# Shaping a minibinder for a 4Fe-4S ferredoxin-type protein

The target is a 4Fe-4S ferredoxin-type domain-containing protein from unclassified Caudoviricetes.

Target sequence, possibly one domain of the protein: MPFIDKPPYGSPCNGCGHCCRAEVCPVGAMLFEQEDNCPALTLMDNKYVCGLVAAPAAFFPHVDPSDAHKVSAAVSYLLGAGLGCDARVRGEVILNREAIDKRMGEAYSDLATKAATIILRISIRGR

Starting minibinder: VSRMKRIYKKIKKKYGFDELLEKFKKKKYGPHSKRFFNFVEKFDELVEKTEFKEFESLSDEEAIKILDEVYKAMAKILKKIINQ

Computed backbone of the complex, before any changes:
């Protein structure tokens, strides 16, 4: 298994897998018994990616296959994909932490709305 | 839309949702849990505002089933995070 150093806080994700090893996310908490070392962490093209996003059909078998890409998008938005690294290691010095957190928090509001919208529409269509 | 608020209020009471949110606010969490809380707030906002016209075409039974399923899942996740 390749080792990839965690990027600086706020920097673009590089596929290091640190956050998913340290803590199973809330979606993973719904699916898995573990609190760390998320079972969905997957190695693809020498980067660690979330299997819930990359291969949703394997983890959501009750979802209609035609909705798999929408589930993938909703999970990606809910996790804050594209906002930058928000994982901290002990002793990490984070310059401009407050400004980075503000930027990521403001940007996440839109992603959260997108995720909620997809979930509601899938749920309504399914019943 | 007052019927959606009645349904929503009953479902949140069923799962003790307000109590879960209060407990959640009082603990220190990592970024995944903080983002989930923001998601829960946005979900509540969307339901409360009834910005989805799709709800207007649903019977009370259909709306209850949909909202019950989603709030049950969110409550389960919140309970797991709080008890860790």
């Amino acid at each position: 298994m390749p080792f990839i150093d965690k990027p600086p806080y706020g920097s673009p994700c590089n596929g290091c897998g640190h956050c998913c090893r340290a803590e199973v996310c809330p979606v993973g908490a719904m699916l898995f018994e573990q609190e760390d070392n998320c079972p969905a962490l997957t190695l693809m093209d020498n980067k660690y990616v979330c299997g819930l996003v990359a291969a949703p059909a394997a983890f959501f078998p009750h979802v209609d296959p035609s909705d798999a890409h929408k589930v993938s998008a909703a999970v990606s938005y809910l996790l804050g994909a594209g906002l930058g690294c928000d994982a901290r290691v002990r002793g990490e010095v984070i310059l401009n932490r407050e400004a980075i957190d503000k930027r990521m928090g403001e940007a996440y509001s839109d992603l959260a709305t997108k995720a909620a919208t997809i979930i509601l529409r899938i749920s309504i269509r399914g019943r | 839309v007052s019927r959606m608020k009645r349904i929503y209020k009953k479902i949140k009471k069923k799962y003790g949702f307000d109590e879960l949110l209060e407990k959640f606010k009082k603990k220190k969490y990592g970024p995944h849990s903080k983002r989930f809380f923001n998601f829960v707030e946005k979900f509540d906002e969307l339901v409360e505002k009834t910005e989805f016209k799709e709800f207007e075409s649903l019977s009370d039974e259909e709306a209850i089933k949909i909202l019950d399923e989603v709030y049950k899942a969110m409550a389960k996740i919140l309970k797991k995070i709080i008890n860790q």

All the structures and binding outcomes here are computed predictions, not measurements.

## Along the target's C-terminal helix

What happens when the binder takes L58Y, in a loop, together with Q84A at its very end? The design comes out behind the starting binder in the prediction, so the start remains the parent, the sequence that receives the next swaps. The binder's L58 rests against the target's I124. Tyrosine keeps that contact, hydrogen-bonds to the I124 backbone and reaches the target's R127, while alanine at 84 gives up only a faint touch on the target's E35. Elsewhere, the binder's H32 leaves the target's C25 and its F52 leaves the target's L120. The new hydrogen bond does not secure a gain, though neither swap can be blamed alone.

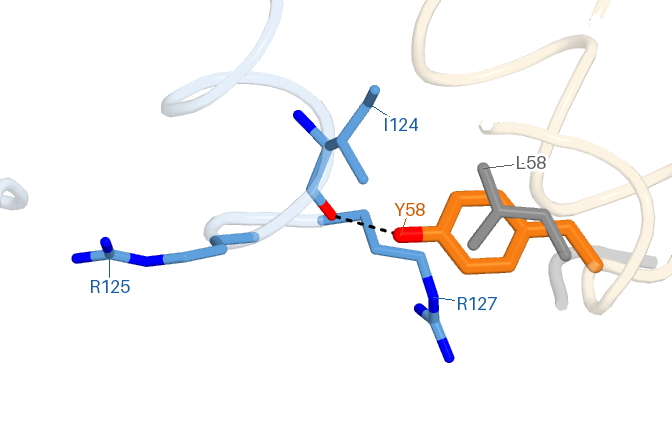
L58Y near the target's I124, R125 and R127, with the old binder laid onto the new pose; the old side chain is gray, the new one orange and target residues blue. These views use one predicted model apiece and draw its polar contacts as dashes; the description keeps to bonds found in a majority of the models.

How does V70L, in the binder's helix 5, change things? Predicted affinity is higher, and this design becomes the parent. Valine only grazes the target's S123, whereas the longer leucine also brushes the target's I119 and L120. It may fill space beside this nonpolar patch more snugly. These touches are light, however, and the binder's H32 and K80 lose contacts elsewhere, so the explanation is tentative.

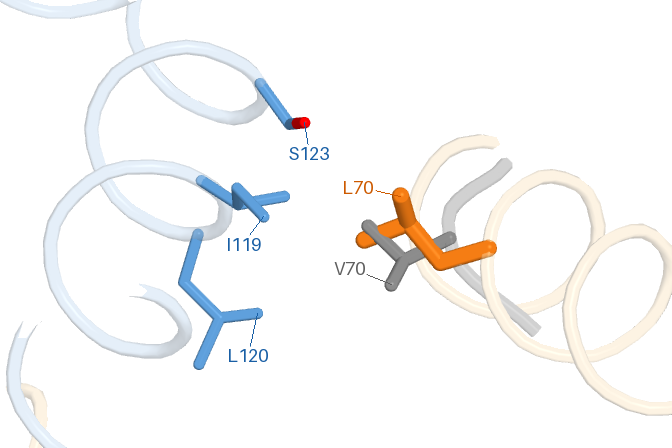
V70L beside the target's I119, L120 and S123.

What follows from pairing P31L in helix 3 with F52Y in a loop? Predicted affinity is about the same, and the parent stays. Leucine at 31 sits against the target's D86, as proline does. Tyrosine at 52 retains phenylalanine's packing on the target's T117, L120 and R121, and adds a contact with I124 and a hydrogen bond to R121. That bond may be worth little because water can satisfy the same polar groups, or the two swaps may offset each other.

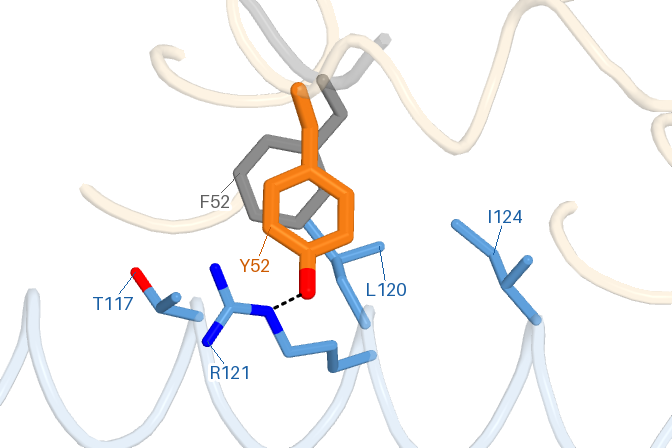
F52Y among the target's T117, L120, R121 and I124.

How does the binder fare with L46A in helix 3 and E62D in helix 5? The pair is expected to reduce affinity and is dropped. The binder's L46 lies against the target's A116 and L120, but alanine is too short to keep a steady contact. Aspartate at 62 preserves glutamate's salt bridge to the target's R127. The lost hydrophobic packing at 46 is therefore the likelier cause, although the swaps are not tested separately.

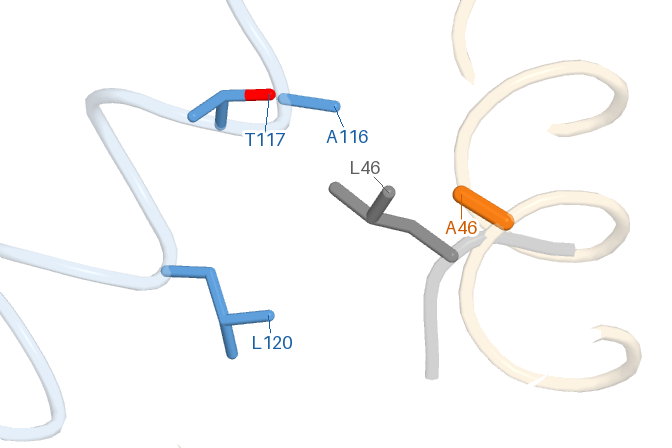
L46A opposite the target's A116, T117 and L120.

## The faces of binder helices 3 and 5

What do R35L in helix 3 and K80P in helix 5 do together? Predicted affinity is lower, and the parent is kept. The binder's R35 forms a salt bridge with the target's D86, hydrogen-bonds to the backbone of L79 and lies against Y108, to which its own backbone also bonds. Leucine trades these polar links for nonpolar contact with the target's L78, Y108 and L111. Proline at 80 loses lysine's light touches on the target's A29, Q34 and E35 and, lacking a backbone NH, may disturb its helix. The binder also shifts on the target, and either swap could be responsible.

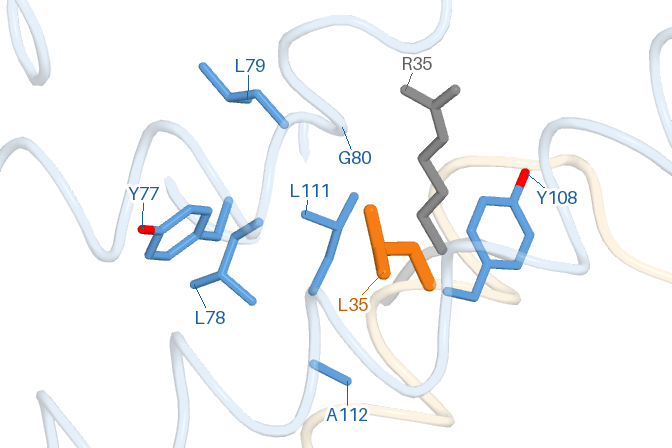
R35L with the target's L78, L79, Y108 and L111 among the surrounding residues.

What about R35Q on its own? This design comes out behind in the prediction and is set aside. Glutamine keeps the packing and the backbone hydrogen bond with the target's Y108, but it is shorter than arginine and uncharged. The links to the target's D86 and L79 disappear with nothing in their place, which probably accounts for the loss.

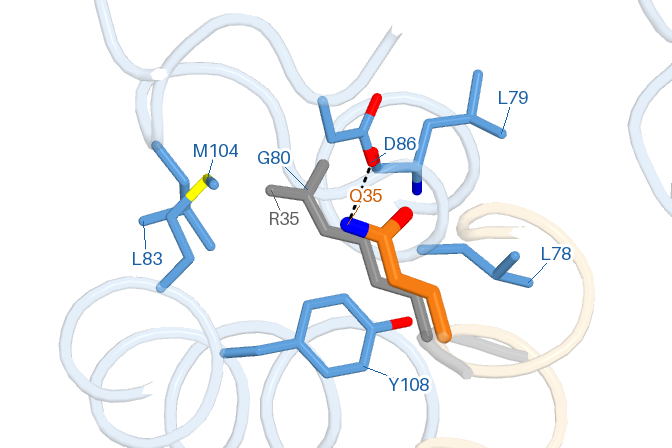
R35Q near the target's L79, D86 and Y108.

What is the effect of I66E in helix 5? Predicted affinity is far lower, so isoleucine stays. The binder's I66 packs against the target's S123 and I124, while glutamate holds only S123 and makes no salt bridge with the nearby R127. The binder's L58 and E62 also lose their packing on that arginine. A charged group in this hydrophobic contact probably has to shed water without gaining a partner, and it seems to unsettle its neighbors too.

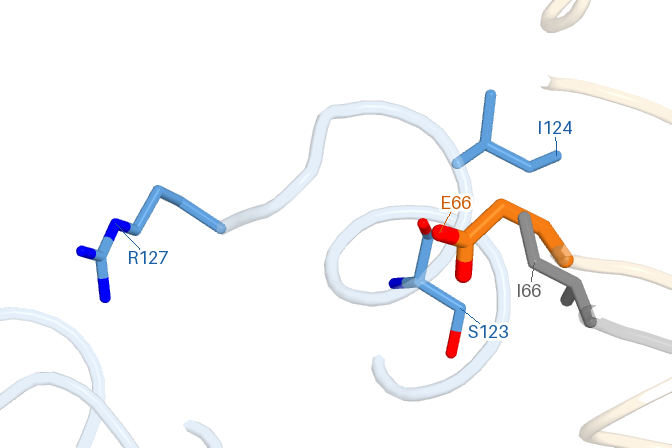
I66E facing the target's S123, I124 and R127.

Does A73M, further along helix 5, make a difference? The design comes out about level with the parent in the prediction and is not carried forward. Alanine has no lasting contact with the target, whereas methionine reaches the target's M30. The cost of ordering such a flexible side chain may cancel the benefit of that contact.

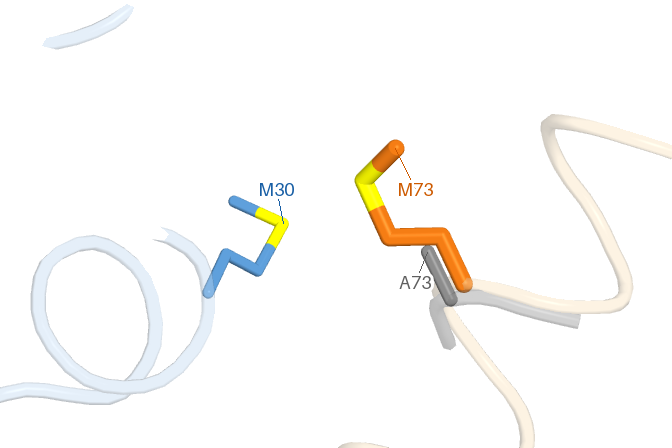
A73M next to the target's M30.

Where does R35I combined with I77V leave the binder? Predicted affinity hardly changes, and the parent remains. Isoleucine at 35 gives up arginine's polar links and packs against the target's L78 and Y108. At 77, isoleucine touches the target's M30, while the smaller valine settles against P26, A29 and M30. Nonpolar packing at either position may repay the lost salt bridge. Leucine makes similar contacts at 35 in a design that falls behind, but that design also carries K80P, so the two residues cannot be compared directly.

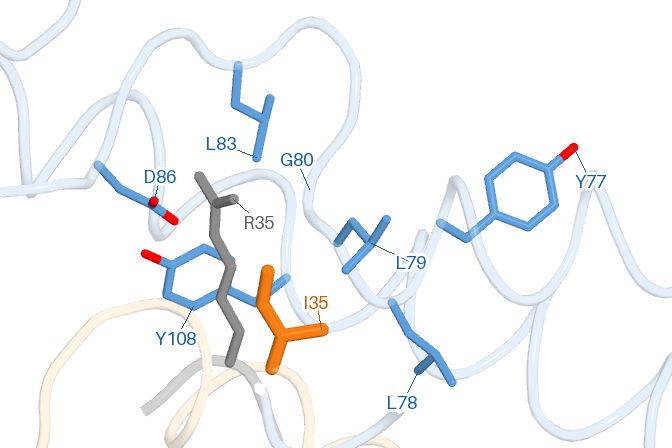
R35I with the target's L78, D86 and Y108 among the residues shown.

## Charged edges and neighboring packing

How does the binder respond to E54D in helix 4? Predicted affinity is essentially unchanged, so glutamate is retained. Aspartate, one carbon shorter, still forms the salt bridge with the target's R121 but no longer lies against I124. With the charge pair intact, that extra packing appears to matter little.

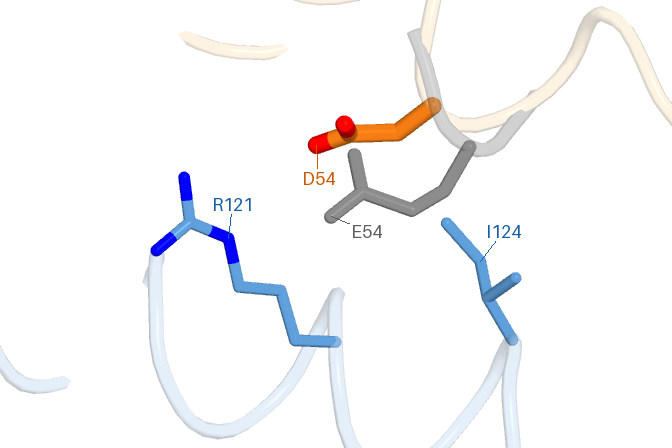
E54D beside the target's R121 and I124.

What comes of N38D and L46M, both in helix 3? The design ties with the parent in the prediction, and neither swap is kept. Aspartate at 38 rests on the target's Y108 just as asparagine does. Methionine at 46 keeps leucine's contact with the target's A116 and exchanges L120 for T113. Taken with the alanine design, this suggests that position 46 needs a nonpolar side chain long enough to reach the target's helix, with some freedom in shape.

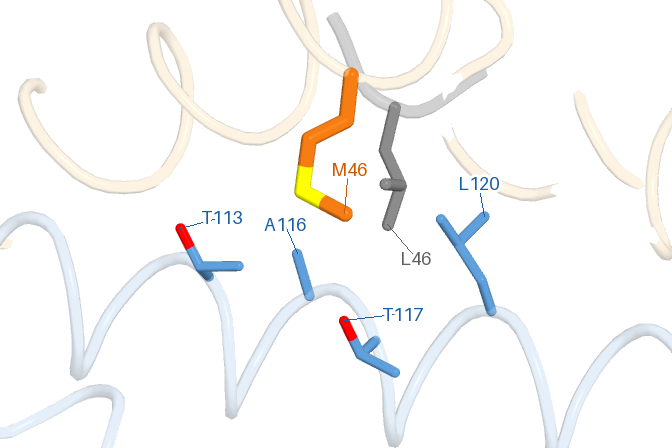
L46M against the target's T113, A116, T117 and L120.

How do H32K in helix 3 and A73I in helix 5 compare with the parent? Together they are expected to enhance affinity, and the design becomes the new parent. The binder's H32 only skims the target's C19, E23, P26 and D86. Lysine packs against the target's C25 and hydrogen-bonds to the backbone of C19 and E23, whose carbonyl oxygens suit its positively charged tip. Isoleucine at 73 reaches the target's M30, which alanine does not. Methionine makes that contact without a predicted gain, which hints that lysine matters more, but the stiffer isoleucine may contribute as well.

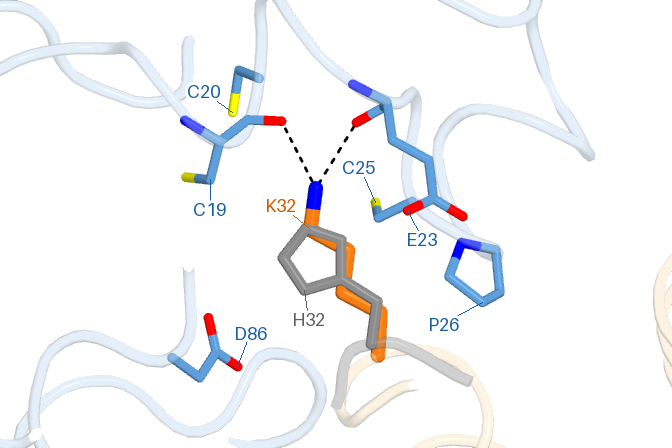
H32K near the target's C19, E23, C25 and D86.

## Around the target's Y108 and L78

What results from R35H together with F39L, a turn apart in helix 3? The design comes out far behind in the prediction and is discarded. Histidine at 35 packs on the target's L78 and Y108 but loses arginine's links to D86 and L79. The binder's F39 spans the target's L78, A115, A116 and I119, and leucine keeps all of these except I119. Weakening neighboring anchors at once may explain the size of the drop, but their shares cannot be separated.

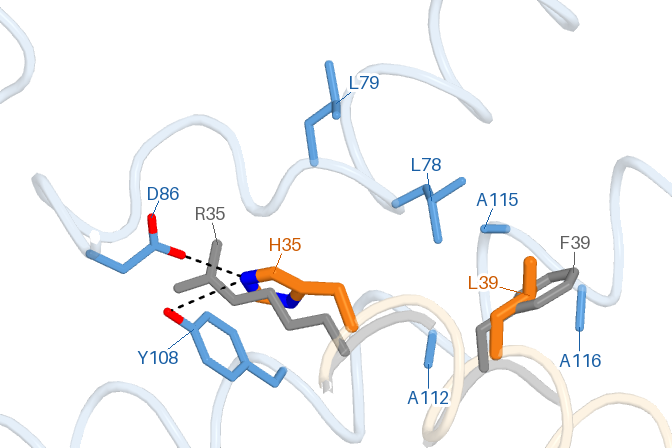
R35H and F39L with the target's L78, L79, D86, Y108, A115 and A116.

And what does R35F do alone? Predicted affinity stays about where it is, and the parent keeps its arginine. Phenylalanine loses the links to the target's D86 and L79, but spreads over G80, M104 and Y108 and retains the backbone hydrogen bond to Y108. Meanwhile, the binder's K32 leaves the backbone of the target's C19 and E23 to form a salt bridge with D86. Broader packing and this substitute charge pair plausibly provide the compensation that the glutamine design lacks.

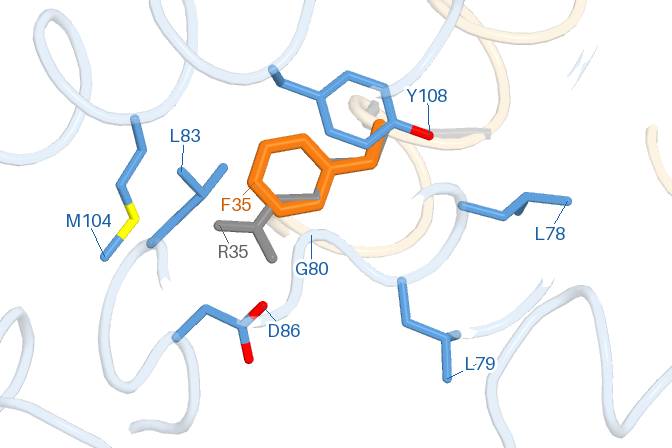
R35F among the target's G80, D86, M104 and Y108.

What happens with Y8K in helix 1 and N38I in helix 3? This design comes out ahead in the prediction and takes over as the parent. Neither tyrosine nor lysine at 8 makes steady contact with the target. Isoleucine at 38 lies on the target's Y108, as asparagine does, but offers the ring a wholly nonpolar surface. Elsewhere, the binder's L70 settles against the target's I119, and its K80 hydrogen-bonds to the backbone of the target's F32. N38I is the more direct explanation, though Y8K could act through the binder's own fold.

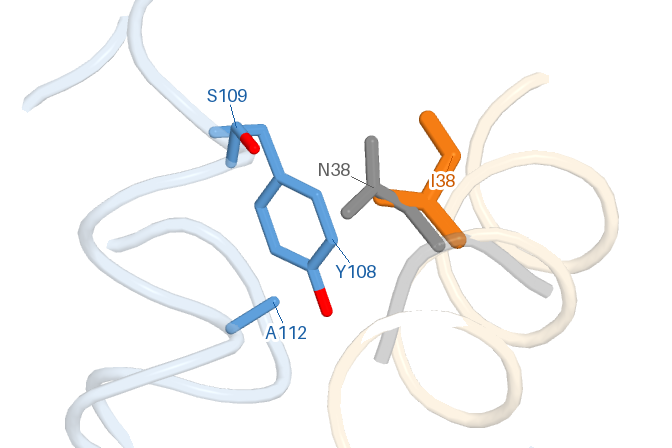
N38I beside the target's Y108, S109 and A112.

How does F39I in helix 3 fare alongside E54D in helix 4? Predicted affinity is much lower, and the parent stands. The binder's F39 covers the target's L78, A112, A115, A116 and I119. Of these, isoleucine retains only L78, touching the target's P26, M30 and Y108 instead. Aspartate at 54 keeps the salt bridge to the target's R121. Since E54D alone makes little difference in an earlier parent, F39I is the probable cause: a short, branched side chain seems unable to cover the surface that the flat ring does.

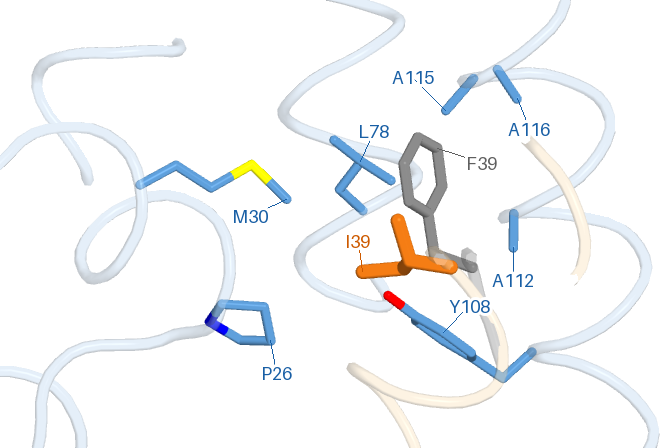
F39I with the target's P26, M30, L78, Y108, A112, A115 and A116.

## What this target wants from a binder

The best design carries Y8K, H32K, N38I, V70L and A73I. It comes out far ahead of the starting binder in the prediction, and its interface is modelled with confidence.

Its sequence is: VSRMKRIKKKIKKKYGFDELLEKFKKKKYGPKSKRFFIFVEKFDELVEKTEFKEFESLSDEEAIKILDELYKIMAKILKKIINQ

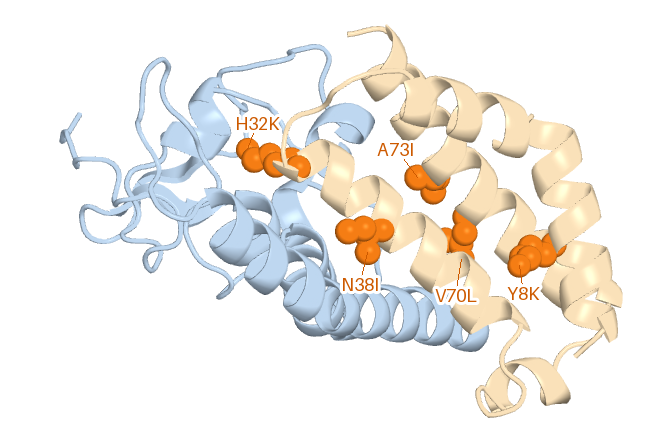
The whole final complex, with the target pale blue, the binder pale orange and the side chains that differ from the start as orange spheres.

The predictions favor continuous hydrophobic cover along the target's helix from A112 to I124. On the binder, that means phenylalanine at 39, a sizeable nonpolar residue such as leucine or methionine at 46, isoleucine at 66 and leucine at 70. The binder's F43, F52 and F55 complete this surface around the target's L120, though F43 and F55 are never varied. Isoleucines at binder positions 38 and 73, facing the target's Y108 and M30, are also favored, but each arrives with a second swap.

Around that core, the predictions favor side chains with a definite polar partner. The binder's K32 reaches the backbone of the target's C19 and E23, and its R35 links the target's L79 and D86, although phenylalanine does about as well at 35. Acidic residues at binder positions 54 and 62 pair with the target's R121 and R127, and either glutamate or aspartate serves at 54.

The predictions argue most clearly against glutamate at binder position 66, and against removing R35's polar links without compensation. Evidence from paired swaps also warns against smaller side chains at 39, alanine at 46 and, less certainly, proline at 80. Extra contacts alone are a poor guide, since the designs with Y52, Y58 or M73 all add some without raising predicted affinity.